# Shaping a Nanobody Interface Against an Acylphosphatase

The starting design is a 116-residue nanobody (VHH) that sits mainly against the loops of an acylphosphatase from a Candidatus Woesearchaeota archaeon. All structures and binding effects described here are computed rather than measured.

Target sequence: MKCTHLIVSGRVQGVFFRANVRDKALQLRLKGYAKNLESGDVEVVAEGDEKKINELVDFIKKGPGIASVTGVQVKHKEPESFKNFEVRR

Starting nanobody: QVQLVESGGGLVQPGGRLRLSCAASGFTFSKYTLQWYRQSPGTERELVAAISNKGNLPDYGDSVKGRFTISRDNAKTTVYLEMNSLKPEDTATYYCSAQKGNDEYWGRGTQVTVSS

Predicted complex (target, then binder):
Amino acid sequence: MKCTHLIVSGRVQGVFFRANVRDKALQLRLKGYAKNLESGDVEVVAEGDEKKINELVDFIKKGPGIASVTGVQVKHKEPESFKNFEVRR
Amino acid sequence: QVQLVESGGGLVQPGGRLRLSCAASGFTFSKYTLQWYRQSPGTERELVAAISNKGNLPDYGDSVKGRFTISRDNAKTTVYLEMNSLKPEDTATYYCSAQKGNDEYWGRGTQVTVSS
Repeated sequence: MKCTHLIVSGRVQGVFFRANVRDKALQLRLKGYAKNLESGDVEVVAEGDEKKINELVDFIKKGPGIASVTGVQVKHKEPESFKNFEVRR
Repeated sequence: QVQLVESGGGLVQPGGRLRLSCAASGFTFSKYTLQWYRQSPGTERELVAAISNKGNLPDYGDSVKGRFTISRDNAKTTVYLEMNSLKPEDTATYYCSAQKGNDEYWGRGTQVTVSS
């Protein structure tokens, strides 16, 4: 079990980005959250199978829907044992 | 000075329709993504529809797909929400917003009430 922290930049707020990320993460059986930051970026924490986390990262990089992703910063994070995947405030 | 002013709200019966307008001024409208949000008392604000500045591509929340249409007229600096097949659960204050990077502007909202 791996946990990955992402900071996603671009036009990623107010375009259904967090909802699309949650829906994809649930399909991949990943836990964690997606949260809007005051910087205009979105924070994503994904916990689960490393291969599935990589699939989520690839999905994010493509810019789902009308979102436009210009950058993704990725780092390792210690697992927190999340129970679901949520859109967090 | 930036302004977003919503209009067109009101009371309507289930199955009815309304058209909301949001007149904008004080910024370069064509460079912003435009959104409609809604909020009912005791609930979190919900993104209903968005329309990009690039290609004017719309997207919608699942609860309104097929019933609502967002559009924009850059010459009139106005964004619209056409609401059809209205349900009681659509009752909310509807807010217009505009966003580009960290720039985020909001209107004061217009009330939509769907009731028998």

Numbering runs sequentially along each chain, without an antibody scheme. Residues belong to the nanobody unless labeled as the target's.

In CDR1, T33 hydrogen-bonds to target R11, and Q35 to the backbone of target G14. Framework L47 covers target G14, V15 and F16. In CDR2, A50 meets target F16, D59 rests against target F16 and I66, and N53 hydrogen-bonds to target R11. In CDR3, Q99 lies against target Q13, and N102 hydrogen-bonds to the backbone of target G40. Framework E44 forms a salt bridge with target R89, while D62 sits near the like-charged target D23.

Each variant is compared with the parent, the best design up to that point.

## 1. S52E

S52, in CDR2, only grazes target I66. With glutamate here, predicted binding improves. E52 lies against target R11 and I66 and forms a salt bridge with the arginine, which probably outweighs the loss of T33's hydrogen bond to it. This variant becomes the parent.

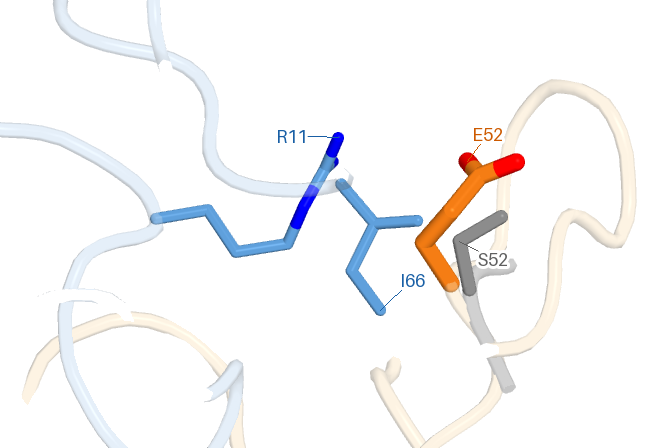
S52E beside target R11 and I66, with the old side chain in gray, the new one in orange and target residues in blue. Only one of the repeated predictions is pictured each time, with dashes for its possible hydrogen bonds; a bond that most other predictions lack is treated as absent in the text.

## 2. Q35L/G101N

Q35 rests on target G14 and hydrogen-bonds to its backbone, while G101, in CDR3, brushes target G40. When both are replaced, the modeled complex is strongly destabilized. No reliable pose emerges. Leucine cannot make the hydrogen bond, but this pair does not reveal which substitution is responsible.

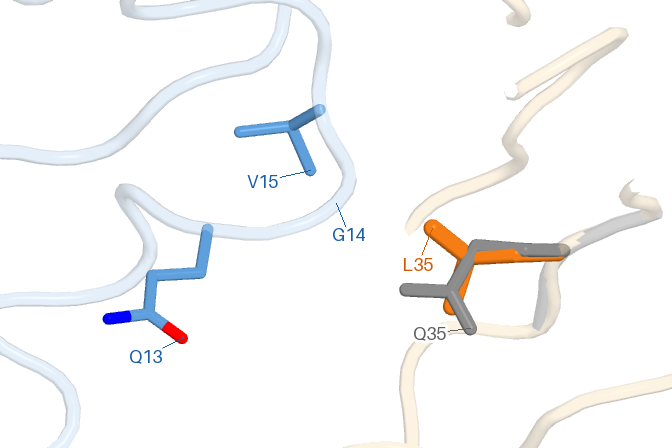
Q35L, laid onto the parent's pose, near target Q13, G14 and V15.

## 3. L57I

L57, in CDR2, lightly touches target I66. With isoleucine in its place, the nanobody is expected to fall far short of the parent. Its placement becomes uncertain. Isoleucine branches closer to the backbone than leucine, which may disturb the loop.

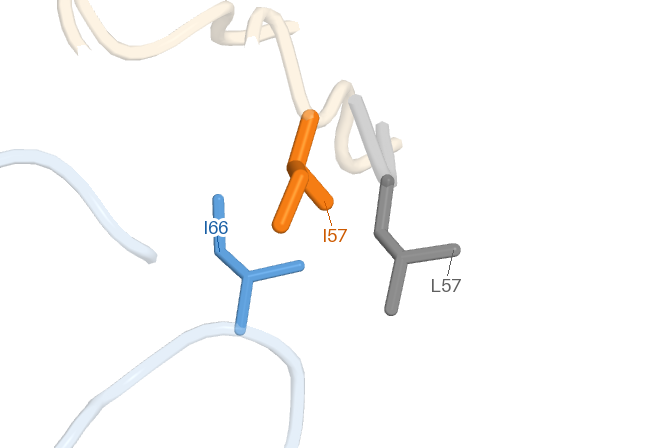
L57I near target I66.

## 4. E104R

E104, in CDR3, has no steady contact with the target. Reversing its charge makes predicted binding much worse. R104 skims target G14 and N102 gains a hydrogen bond to the backbone of target S39, but Q99 loses one it makes to target Q13 in the parent. CDR3 may have shifted unfavorably.

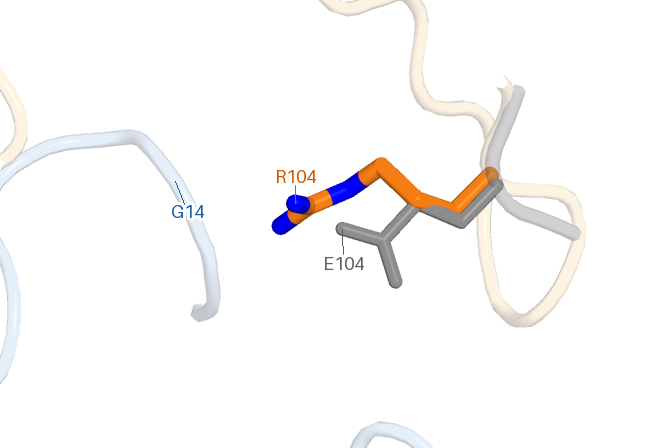
E104R near target G14.

## 5. N53T

In the parent, N53 has only a marginal contact with target R11. When threonine is modeled here, the complex is greatly weakened. T53 has no consistent target contact, and E52 no longer packs against target R11, suggesting that asparagine helps position its neighbor.

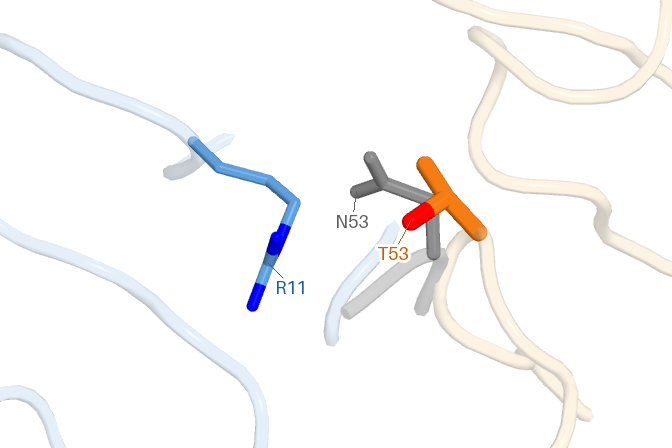
N53T near target R11.

## 6. L57I/E104R

This variant combines substitutions at L57, which grazes target I66, and E104, which makes no steady contact. With both included, the nanobody is predicted to bind far less well than the parent. I57 now packs against target I66 and R104 brushes target G14, yet neither substitution rescues the other.

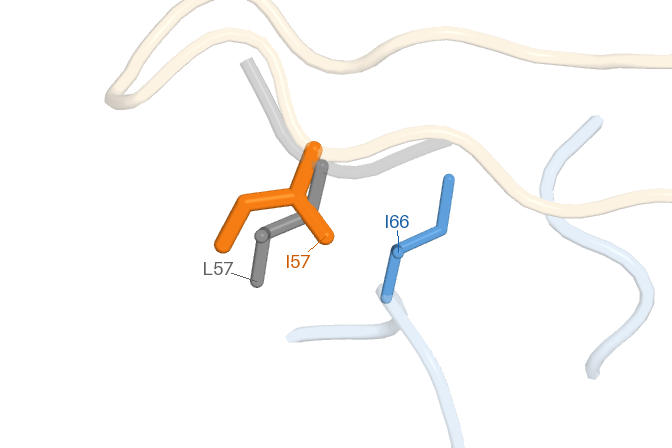
L57I beside target I66.

## 7. N102K/E104R

N102 lightly touches target E38, S39 and G40, while E104 has no regular partner. With both made basic, predicted binding holds about level, and the parent stays. K102 rests against target S39 and R104 skims target Q13. Since E104R alone is costly, lysine appears to compensate, perhaps through attraction to target E38.

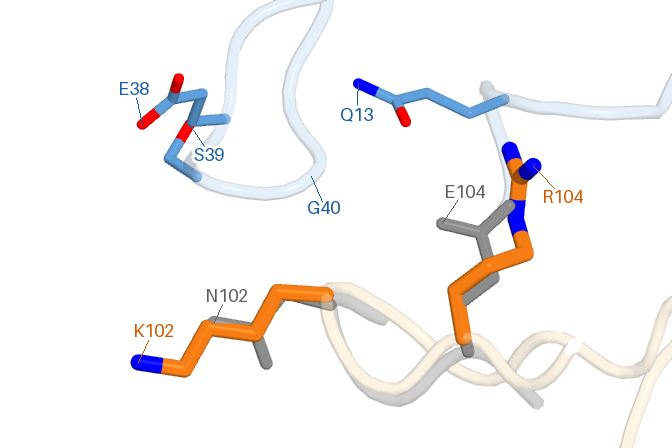
N102K/E104R with target Q13, E38, S39 and G40.

## 8. Q35L

Here Q35, the backbone partner of target G14, is replaced alone. The modeled complex is severely destabilized and has no dependable pose. Q35L therefore suffices for a loss like that of variant 2. Glycine offers little surface for leucine to cover, so a polar group that bonds to its backbone probably suits it better.

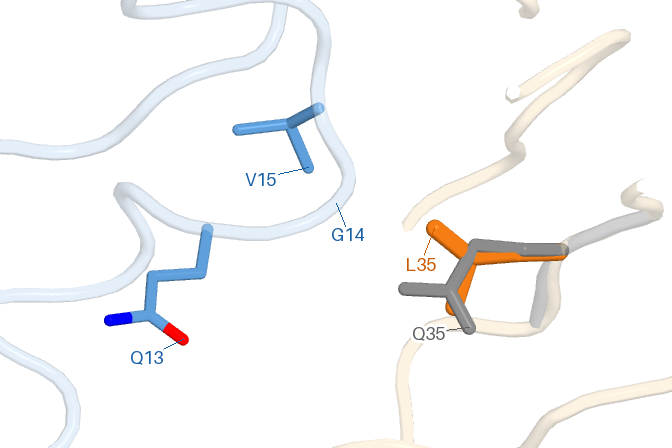
Q35L, laid onto the parent's pose, with target Q13, G14 and V15.

## 9. N102R

N102 sits at the edge of target E38, S39 and G40. With arginine here, the nanobody is expected to outbind the parent. R102 only brushes target E38 and S39, with no salt bridge, so direct contacts do not explain the gain. Longer-range attraction to the glutamate is plausible and fits the lysine result. N102R joins S52E in the parent.

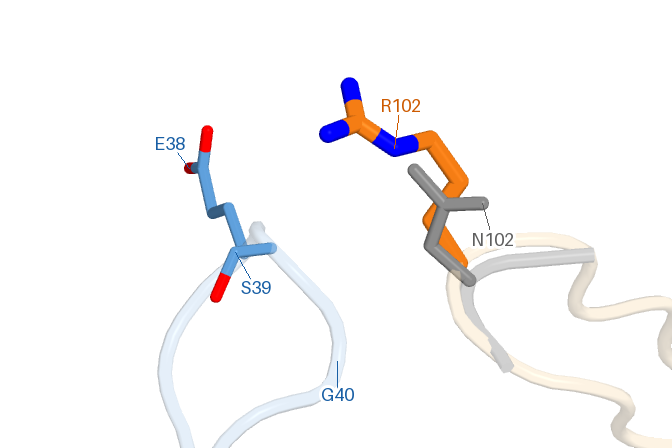
N102R near target E38, S39 and G40.

## 10. D59N

D59 lies against target F16 and I66. On exchanging its carboxylate for an amide, predicted binding worsens sharply. No trustworthy pose is found. The two side chains are similar in size, which suggests that charge or hydrogen-bonding pattern matters here.

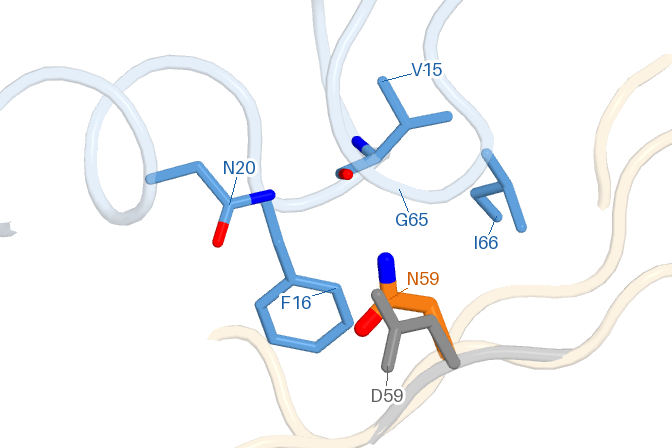
D59N, laid onto the parent's pose, among target V15, F16, N20, G65 and I66.

## 11. D59R

The same aspartate, against target F16 and I66, now becomes arginine. In the model, the complex is heavily destabilized. The pose is again unresolved. Arginine reverses the charge and adds bulk, and either could be responsible.

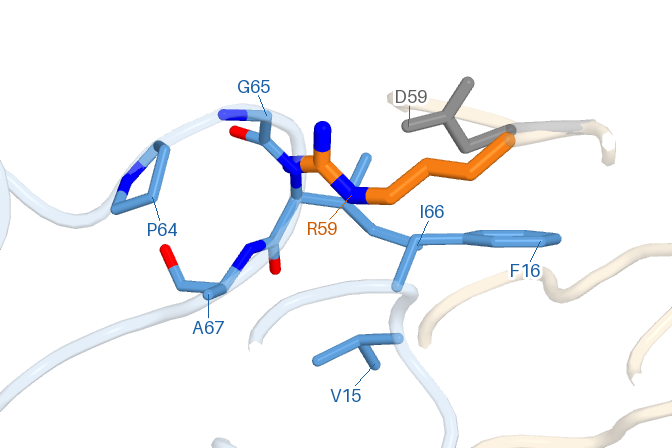
D59R, laid onto the parent's pose, among target V15, F16, P64, G65, I66 and A67.

## 12. R102S

R102 makes glancing contact with target E38 and S39. With serine instead, the nanobody is predicted to lag far behind the parent. It has no well-defined placement. Serine lacks both reach and charge, consistent with a long, basic side chain being useful here.

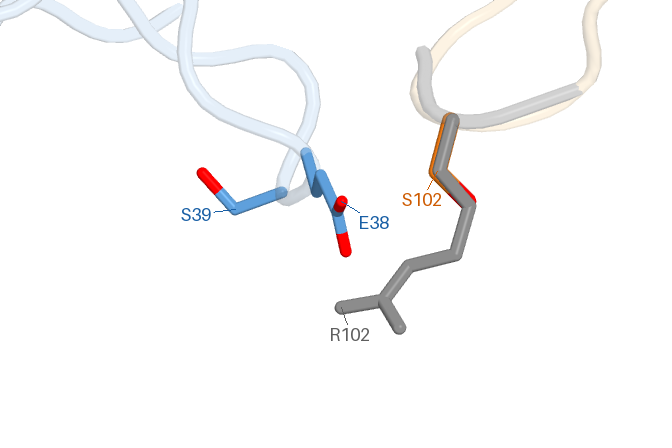
R102S, laid onto the parent's pose, near target E38 and S39.

## 13. D59S

Serine shortens and neutralizes D59, which rests on target F16 and I66. Predicted binding drops steeply. S59 keeps both contacts, but E52 loses its packing and salt bridge with target R11. Aspartate may thus help hold CDR2 in register.

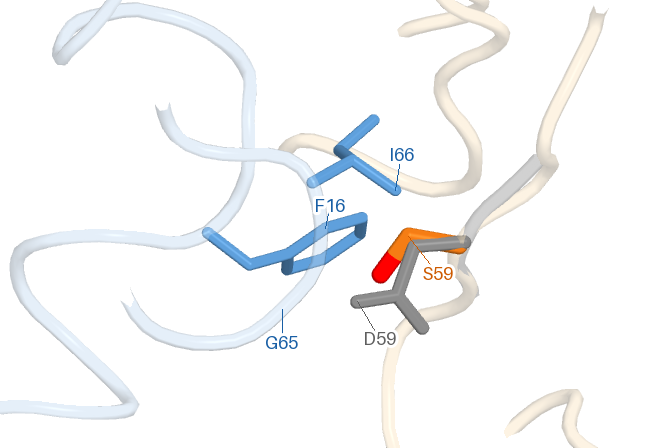
D59S beside target F16, G65 and I66.

## 14. K31L/L57I

K31, in CDR1, has no steady target contact, and L57 grazes target I66. When both substitutions are modeled, the complex is much less stable. L31 also lacks a partner, and although I57 packs against target I66, the salt bridge from E52 to target R11 disappears. L57I is the likelier cause, given its effect alone.

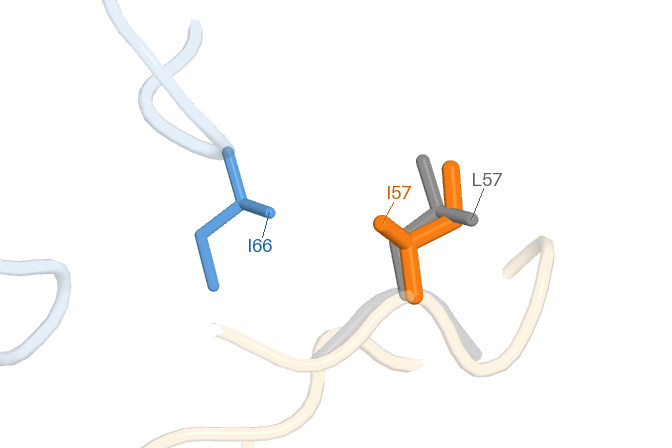
L57I next to target I66.

## 15. K31L/E104Q

Neither K31 nor E104 touches the target consistently. With both charges removed, the nanobody is expected to bind better than the parent. L31 and Q104 make no steady contacts either, so the interface does not explain the gain, and neither substitution can be credited separately. Both are carried forward.

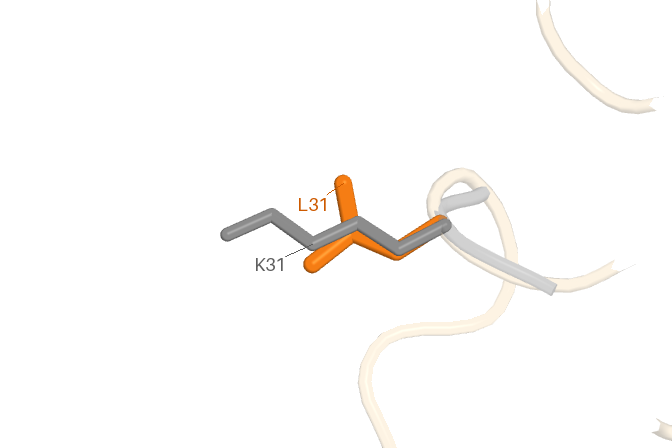
K31L, with no target residue close enough to be drawn.

## 16. L57M

L57, at the fringe of target I66, now becomes methionine. Predicted binding is essentially unchanged, and the parent keeps leucine. M57 makes the same light contact. Like leucine, methionine has no branch at its beta carbon, which may explain why it is tolerated where isoleucine is not.

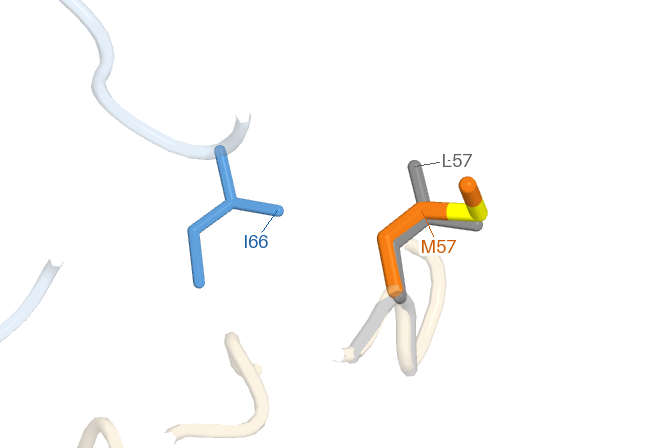
L57M near target I66.

## 17. E52Y

E52 lies against target R11 and I66 and pairs with the arginine's charge. When tyrosine is modeled, the complex is deeply destabilized. No convincing pose remains. The neutral ring cannot form the salt bridge and may also be too bulky.

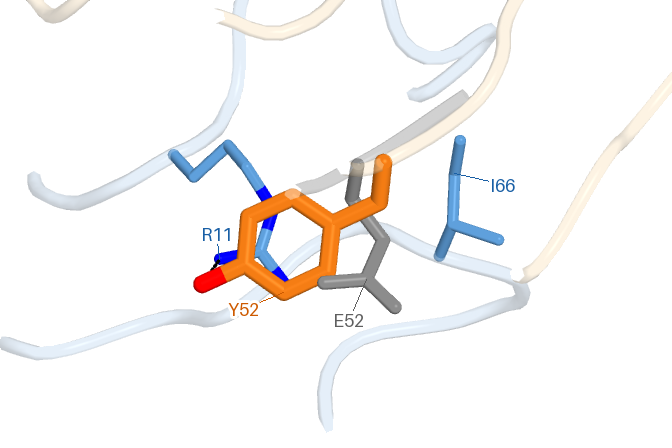
E52Y near target R11 and I66.

## 18. P58A/D59N

In CDR2, P58 brushes target I66, and D59 rests on target F16 and I66. With both replaced, the nanobody is predicted to underperform the parent. A58 keeps the light contact, N59 adds packing on target G65 and a hydrogen bond to the backbone of target I66, and L57 settles against target I66. However, E52 loses its packing and salt bridge with target R11, which probably outweighs these gains.

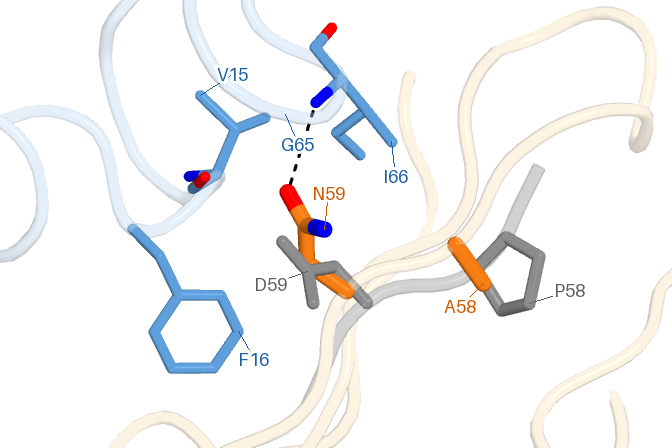
P58A/D59N with target V15, F16, G65 and I66.

## 19. Q99L

Q99 lies against target Q13 and hydrogen-bonds to it. With leucine here, predicted binding is far weaker. L99 only skims target Q13 and G14. R102 gains packing on target S39, but E52 no longer packs against target R11 or I66. The glutamine's hydrogen bond probably helps seat the whole nanobody.

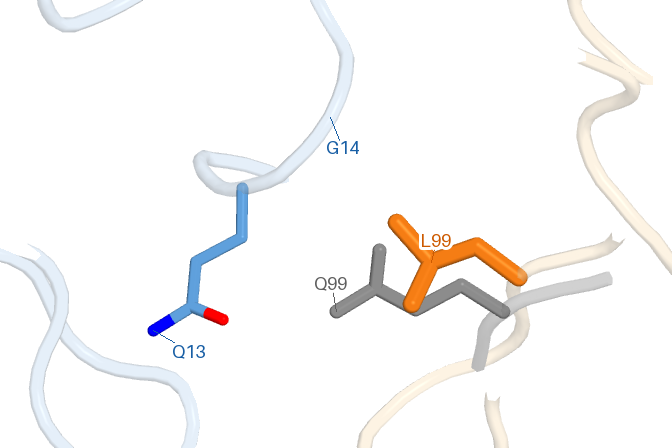
Q99L near target Q13 and G14.

## The resulting design

The best design is variant 15, carrying K31L/S52E/N102R/E104Q. It is predicted to bind far better than the starting nanobody, and its interface is modeled with confidence.

Final nanobody: QVQLVESGGGLVQPGGRLRLSCAASGFTFSLYTLQWYRQSPGTERELVAAIENKGNLPDYGDSVKGRFTISRDNAKTTVYLEMNSLKPEDTATYYCSAQKGRDQYWGRGTQVTVSS

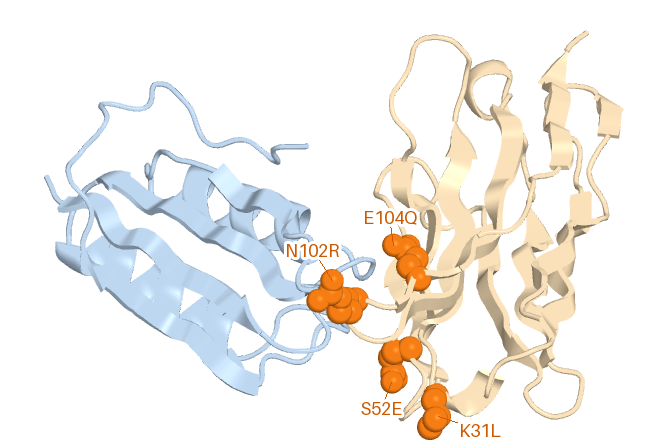
The final complex, with the target in pale blue, the nanobody in pale orange and side chains that differ from the start as orange spheres.

## What this target wants

The predictions favor polar anchors along the target loop from R11 to F16: glutamate at 52 for target R11, glutamine at 99 for target Q13, and glutamine at 35 for the backbone of target G14. Beside them, L47, which is never varied, covers target G14, V15 and F16. Against target F16 and I66, aspartate at 59 outperforms every replacement tried.

At the periphery, the models favor arginine at 102 near target E38, asparagine at 53, and leucine or methionine at 57. K31L/E104Q helps as a pair, for reasons the contacts leave open. The like-charge approach of D62 to target D23 remains untested.

The predictions argue against leucine at 35 or 99, tyrosine at 52, threonine at 53, isoleucine at 57, serine at 102 and E104R on its own. They also discourage gaining contact with target I66 at the expense of the salt bridge to target R11.